# Reading the interface between a minibinder and Obg

The starting design is a 64-residue minibinder whose three helices and adjoining loops rest against a surface made mostly of loops. That surface belongs to the Obg domain of the GTPase Obg from Dehalococcoides mccartyi.

Target sequence: MFDRVEINIKAGDGGSGKVSFRREKFVPYGGPDGGDGGDGGNVYLEADSGLYSLLNFKHKRVHKASNGEGGMGSRCTGHNGADLVIKVPVGTVATILEENGQKRVLADLAADGDRTLVAHGGQGGLGNTHFVSSTNQAPMLAQKGQPGGEYDLILELKLI

Starting binder: PDWNNIDAELIDEGAEEARENGLDVDRYIAAGRRVARRIKNGEASFDTMEELLAAVDEAVRELQ

Co-folded model of the target and the binder:
Amino acid sequence: MFDRVEINIKAGDGGSGKVSFRREKFVPYGGPDGGDGGDGGNVYLEADSGLYSLLNFKHKRVHKASNGEGGMGSRCTGHNGADLVIKVPVGTVATILEENGQKRVLADLAADGDRTLVAHGGQGGLGNTHFVSSTNQAPMLAQKGQPGGEYDLILELKLI
Amino acid sequence: PDWNNIDAELIDEGAEEARENGLDVDRYIAAGRRVARRIKNGEASFDTMEELLAAVDEAVRELQ
């Protein structure tokens, strides 16, 4: 007999890079100082010997890690999004539903404290400081943050 | 990395801030917007950072 749930997980998106400038003496266009976006948070599963069922997942189907923050002026990188750790009972088997309809066993979380990465957070985007060239000392470009991974999971727990 | 992941909204936000600080950046704003528009419209695509920068540099020169 198995306890089984399906959940949706979303890693955090990366923050976008910043277009910003500081004033510089004798430089009419200033100097670029836009920082990078932070990375989005990862999603992990972790086995916890204090849990005995998947019941909590039947009421909350969607689990999201935090997004990275956007880059800031003064070359300040945005804060990374917080990771999400999803606690499951020891003995939980996690399966990813892939885009092609196939299933892939991700992990068998057999011992207390076993942890597996489910989804990578998105990479933060580059701020304008990265786009300086000999003919463009005032780059008005920044890179958008990348989306975090998003997956449907099947969690299965064997009931004795 | 995706060098085509350039967003005109980010350019517009930076432009407003730069103008509030009195910076002379109008040519560079127009160049960035032109390149972002070409990417969005499918008129340009870049596989490397060097290609993106070269396109921006050409736009800066054209916009005297």

Below, target residues carry the label Obg, and all others belong to the binder. In the opening loop, N5 hydrogen-bonds to Obg K144. Along helix 1, L10 lies against Obg S16 and A142, I11 meets Obg M140, and E17 forms a salt bridge with Obg K18. The next loop and helix 2 reach Obg Y29, while helix 3 covers Obg F131 and L141.

All structures here are predicted, and every binding outcome is computed from them, not measured.

## The opening loop and the ends of helix 1

Q: What does N21→K do at the end of helix 1?

A: Predicted affinity is lower than for the start. N21 only grazes Obg F21 and R23, and the lysine variant cannot be placed reliably, so contacts do not explain the loss.

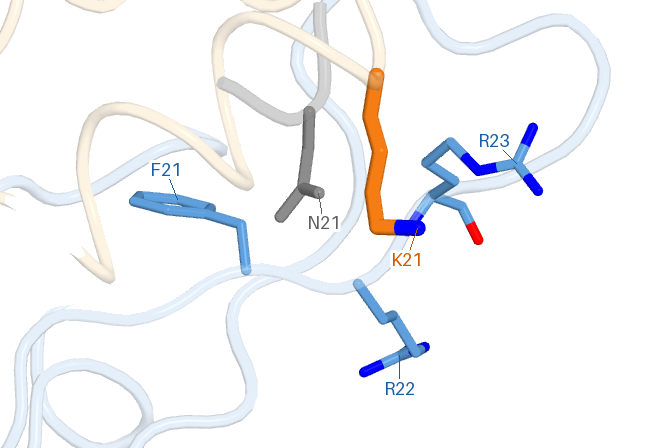
N21→K laid onto the earlier pose, with the old side chain gray, the new one orange, and Obg F21, R22 and R23 blue. In every panel, a dashed line is a polar contact in that particular model; the discussion ignores those that don't recur across predictions.

Q: How does D2→N + G32→I fare, in the opening loop and helix 2?

A: The pair is predicted to diminish binding, and its pose is uncertain. D2 has a backbone hydrogen bond to Obg Q143, while G32 skims Obg M140 and L141. Isoleucine may crowd that gap, though neither swap is isolated.

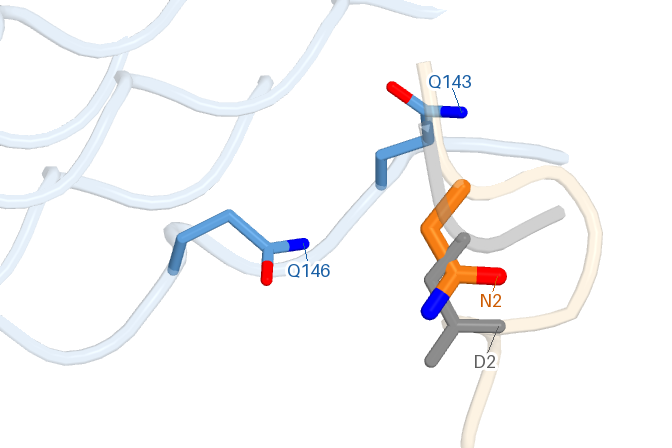
D2→N beside Obg Q143 and Q146.

Q: What follows from I6→S + L10→V + I11→A, in the opening loop and helix 1?

A: Predicted affinity is far lower, with no dependable pose. The original side chains line Obg S16 and the stretch from Obg M140 to Q143, I6 only loosely. Shrinking all three probably removes too much nonpolar surface.

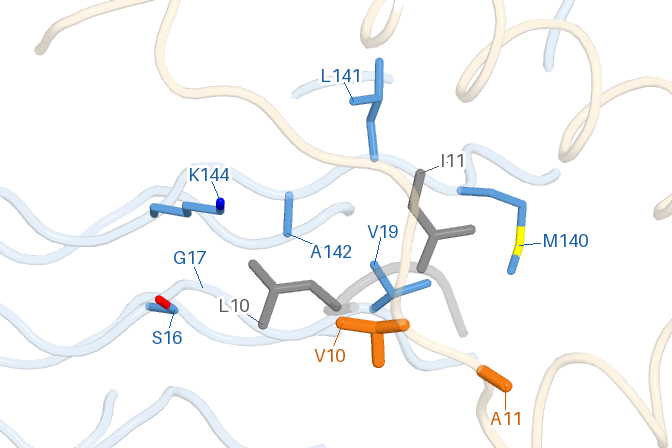
L10→V + I11→A near Obg S16, M140 and A142.

Q: What happens with D2→N + W3→F + N21→K?

A: Predicted affinity is higher, making this the running best. N2 keeps the backbone bond to Obg Q143, while F3 gives up tryptophan's contacts with Obg L126 and F131. K21 now hydrogen-bonds to the backbone of Obg F21 and, through its own backbone, to Obg R23. I6, L23 and L52 also gain contacts. Since N21→K alone does worse, its effect appears to depend on the accompanying swaps.

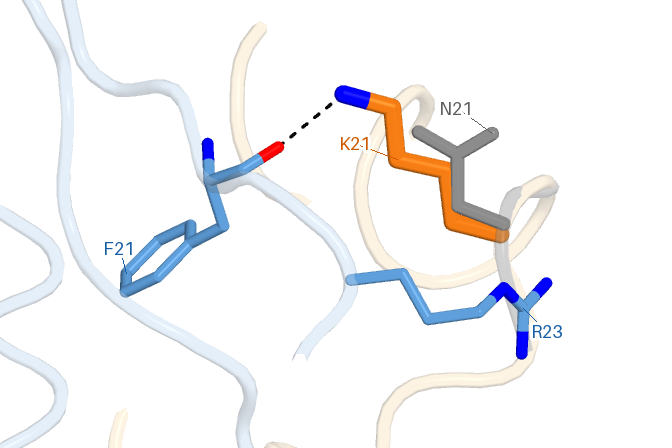
N21→K with Obg F21 and R23.

Q: On this new background, what does F3→R + M49→W + V60→A do to the opening loop and helix 3?

A: It is predicted to diminish binding sharply, leaving no trustworthy pose. In the running best, F3 brushes Obg Q143, M49 meets Obg F131 and V60 meets Obg N136. Adding bulk at one end of helix 3 and removing it at the other may unseat the helix.

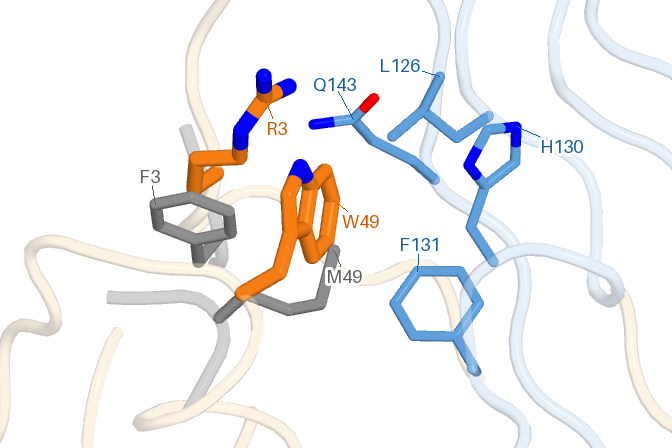
M49→W + F3→R with Obg L126, H130, F131 and Q143.

Q: How does helix 1 respond to L10→Y?

A: Predicted affinity is much lower. Leucine fits against Obg S16 and A142, whereas the tyrosine variant finds no reliable placement. A rigid ring is probably too large for this spot.

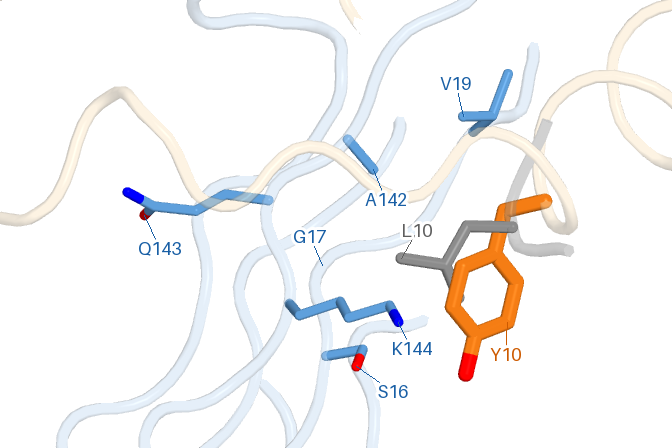
L10→Y among Obg S16, V19 and A142.

## Around the turn between helices 1 and 2

Q: What is the effect of D7→N + K21→R + D24→P?

A: The trio is predicted to diminish binding greatly, and its pose is unresolved. D7, in the opening loop, hardly reaches the target, but K21 bonds to Obg F21 and R23, and D24 pairs backbones with Obg P28. Proline restricts the backbone and lacks an amide hydrogen, so it could disrupt the turn, although the other swaps may contribute.

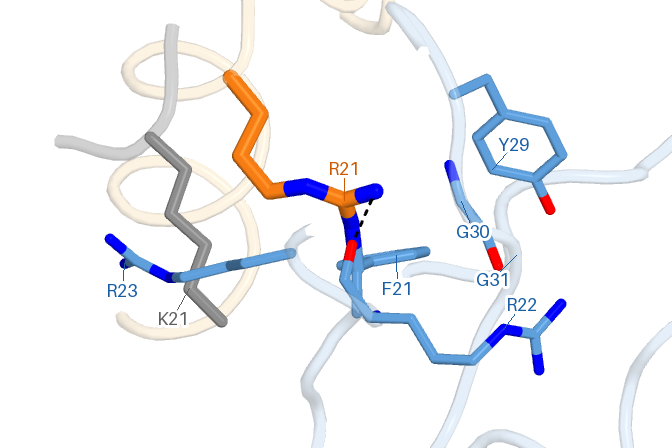
K21→R near Obg F21, R23 and Y29.

Q: And F3→T + K21→Q?

A: Here predicted affinity is far lower. T3, like F3, only skims Obg Q143. Q21 loses the hydrogen bonds to Obg F21 and R23 and sits loosely by Obg P28 and Y29, while D24 loses its backbone bond. Loosening the turn plausibly outweighs the contacts gained elsewhere.

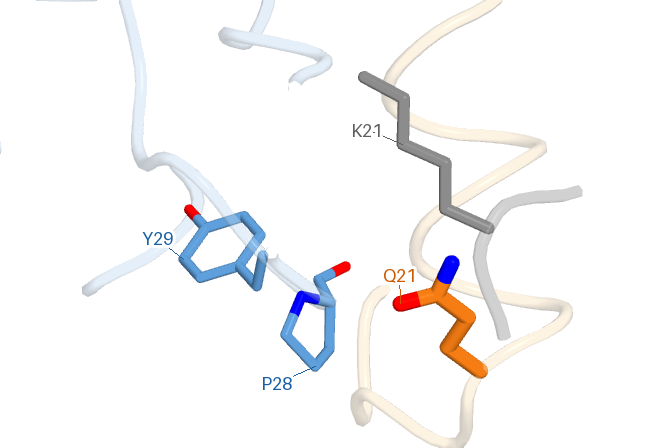
K21→Q by Obg P28 and Y29, with the old binder laid onto the new pose.

Q: Where does I11→T + D24→E leave the design?

A: Its predicted affinity is much lower, and no credible pose emerges. Threonine puts a hydroxyl where I11 touches the nonpolar Obg M140 and L141, and glutamate lengthens the residue beside Obg P28. Either could be responsible.

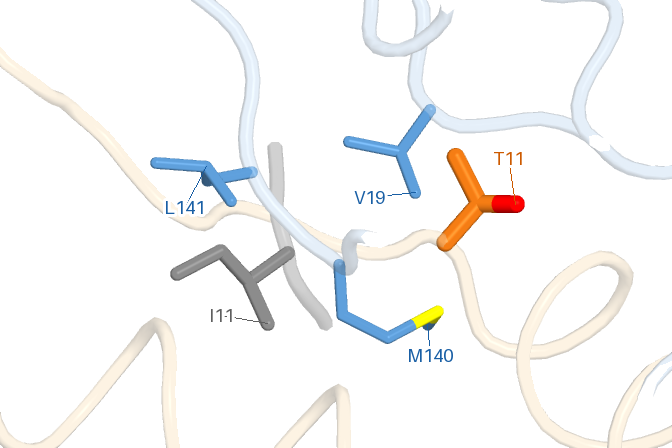
I11→T laid onto the earlier pose, near Obg V19, M140 and L141.

Q: What does L23→M do within the turn?

A: The swap is predicted to diminish binding. Leucine contacts Obg F21, R23, Y29 and G30, but methionine keeps only Obg F21 and Y29, and neighboring D24 lets go of Obg P28. Leucine's branched shape seems to brace the turn better than a flexible chain.

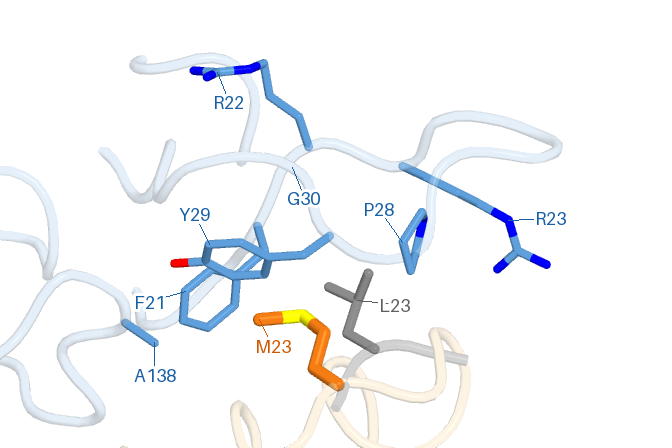
L23→M amid Obg F21, R23, P28, Y29 and G30.

## The surface around Obg M140 and L141

Q: How does I6→Y + I29→W + D57→L fare, across the opening loop and helices 2 and 3?

A: Predicted affinity comes out far lower. Y6 adds contacts with Obg F131 and A142, and W29 stays on Obg M140. L57 still touches Obg T135 but cannot make aspartate's hydrogen bond to Obg S133. That loss, or crowding by the rings, may cost more than the wider contact returns.

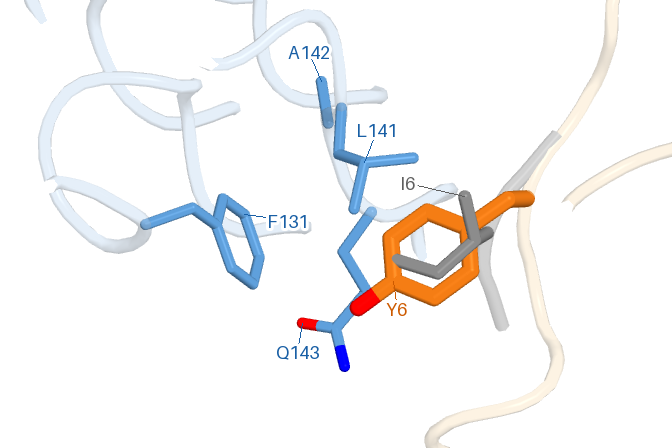
I6→Y with Obg F131, L141, A142 and Q143.

Q: What about L10→A + L52→Y + R61→K, in helices 1 and 3?

A: This variant has lower predicted affinity. A10 is too short to keep leucine's fit against Obg S16 and A142, and Y52 holds Obg L141 but loses Obg F131. New contacts, including K61 against Obg T135, apparently do not compensate.

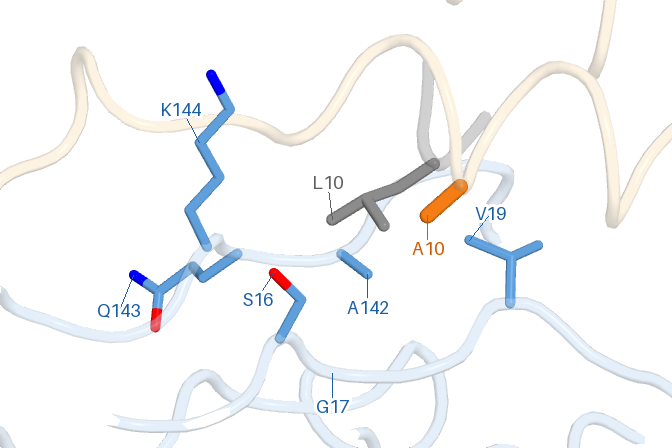
L10→A near Obg S16, G17, V19 and A142.

Q: What comes of I11→V + I29→A, in helices 1 and 2?

A: The pair is predicted to boost binding and joins the running best. Both smaller side chains still touch Obg M140, though position 11 loses Obg L141. Y28 now reaches Obg M140 as well, suggesting that trimming lets the helices settle around the methionine.

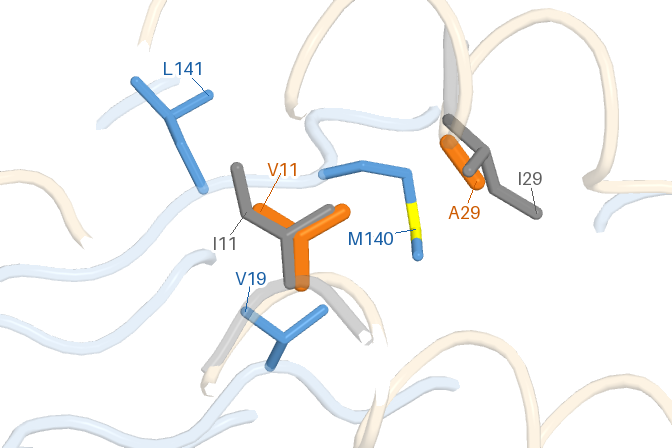
I11→V + I29→A around Obg V19, M140 and L141.

Q: What does the reverse swap V11→I do?

A: Predicted affinity is about the same, so V11 stays. Either side chain rests on Obg M140. Because restoring isoleucine makes little difference, I29→A is the likely source of the previous gain.

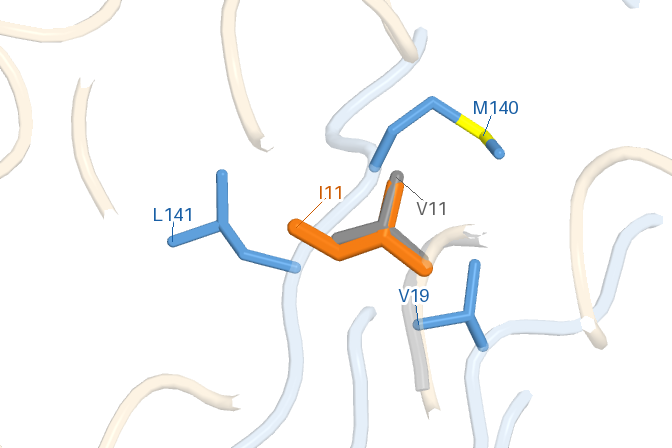
V11→I beside Obg V19, M140 and L141.

Q: How does D7→L + Y28→I + G32→Y turn out, in the opening loop and helix 2?

A: It is predicted to diminish binding severely, with no reliable pose. D7 now lies against Obg K144, and Y28 spans Obg Y29, N136, A138 and M140. Isoleucine probably cannot match that reach, and a ring replacing G32 may collide with Obg M140.

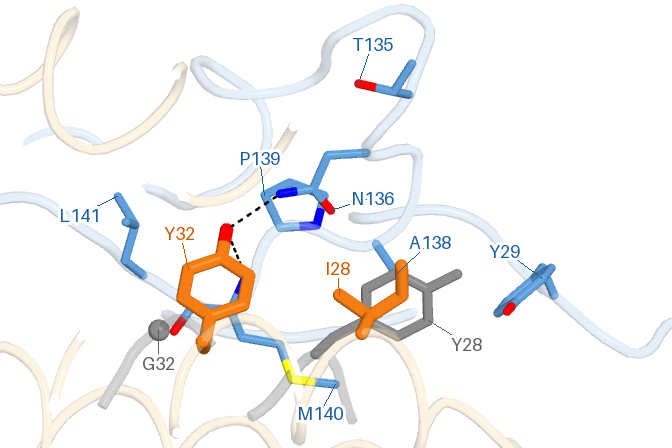
Y28→I + G32→Y with Obg Y29, N136, A138 and M140.

Q: What happens with V11→W in helix 1?

A: Much lower predicted affinity results. The binder shifts, and W11 makes no lasting target contact in place of valine's with Obg M140. A site that accepts valine or isoleucine appears too tight for tryptophan.

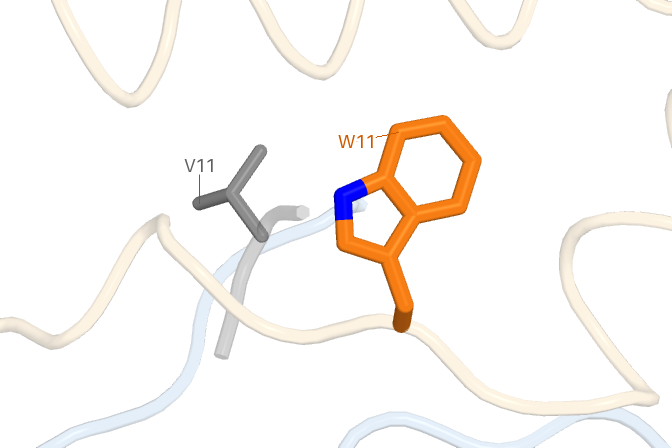
V11→W, with the old binder laid onto the new pose.

## Helix 3 and the binder's loops

Q: What is the result of N5→V + D24→V + L53→R?

A: Predicted affinity is far lower, and the binder's placement is uncertain. N5 hydrogen-bonds to Obg Q143 and K144, D24 pairs with Obg P28, and L53 covers Obg F131. Valine cannot replace asparagine's side-chain bonds, and arginine brings charge to a nonpolar contact, but the effects cannot be separated.

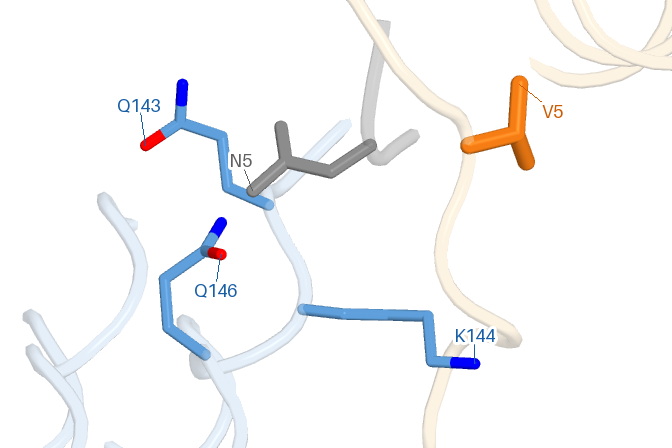
N5→V laid onto the earlier pose, by Obg Q143, K144 and Q146.

Q: How does helix 3 respond to V56→Y?

A: This swap is predicted to boost binding and is carried forward. Valine touches only Obg L141. Tyrosine lies along Obg N136, P139, M140 and L141 and hydrogen-bonds to the backbone of Obg A138 and M140. A ring tipped with a hydroxyl seems well suited to a loop offering both nonpolar surface and free backbone groups, even though Y28 and A29 give up some contact.

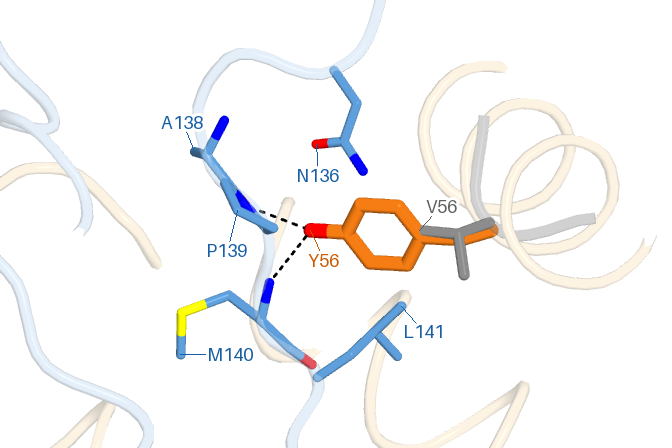
V56→Y with Obg N136, A138, P139, M140 and L141.

Q: What does L23→Y + M49→Q + Y56→V do?

A: Together the swaps are predicted to diminish binding steeply. Y23 gains a hydrogen bond to the backbone of Obg R22 but leaves Obg R23 and G30. Q49 trades contact with Obg F131 for a bond to the backbone of Obg H130. V56 retreats to Obg L141 alone, which likely explains part of the loss.

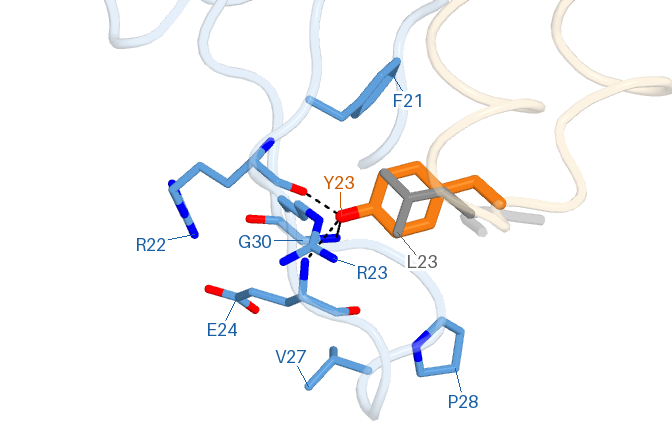
L23→Y near Obg F21, R22, R23 and P28.

## The whole interface

The best design overall is D2→N + W3→F + I11→V + N21→K + I29→A + V56→Y. Its predicted affinity is far higher than that of the start, and its interface is modelled with confidence.

Final binder: PNFNNIDAELVDEGAEEAREKGLDVDRYAAAGRRVARRIKNGEASFDTMEELLAAYDEAVRELQ

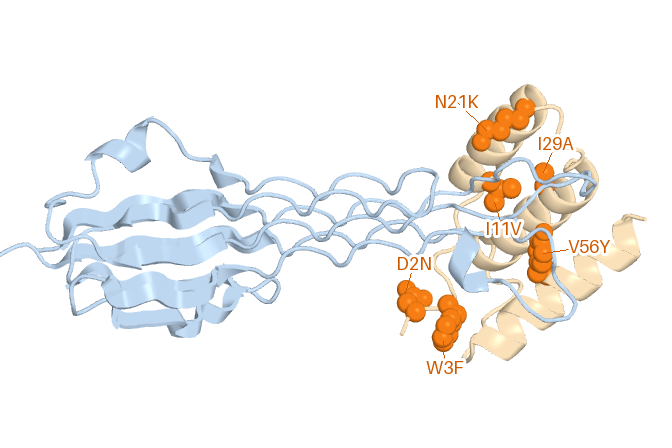
The final complex, with Obg pale blue, the binder pale orange, and side chains that differ from the start as orange spheres.

The predictions favor a nonpolar center with carefully sized side chains: leucine at 10 against Obg S16 and A142, valine or isoleucine at 11 against Obg M140, and a small alanine at 29. Tyrosine at 56 supplies both broad contact and hydrogen bonds to the target's backbone. Y28 beside Obg M140, and M49, L52 and L53 over Obg F131, also look worth keeping, though they are changed only alongside other swaps.

At the edges, the modelled interface relies on hydrogen bonds from N5 to Obg Q143 and K144, from K21 to Obg F21 and R23, and from D24 to Obg P28, with leucine at 23 supporting the turn. Lysine at 21 is favored only in the company of the opening-loop swaps. The predictions argue against large rings at 10 or 11, methionine at 23, and shrinking positions 6, 10 and 11 together.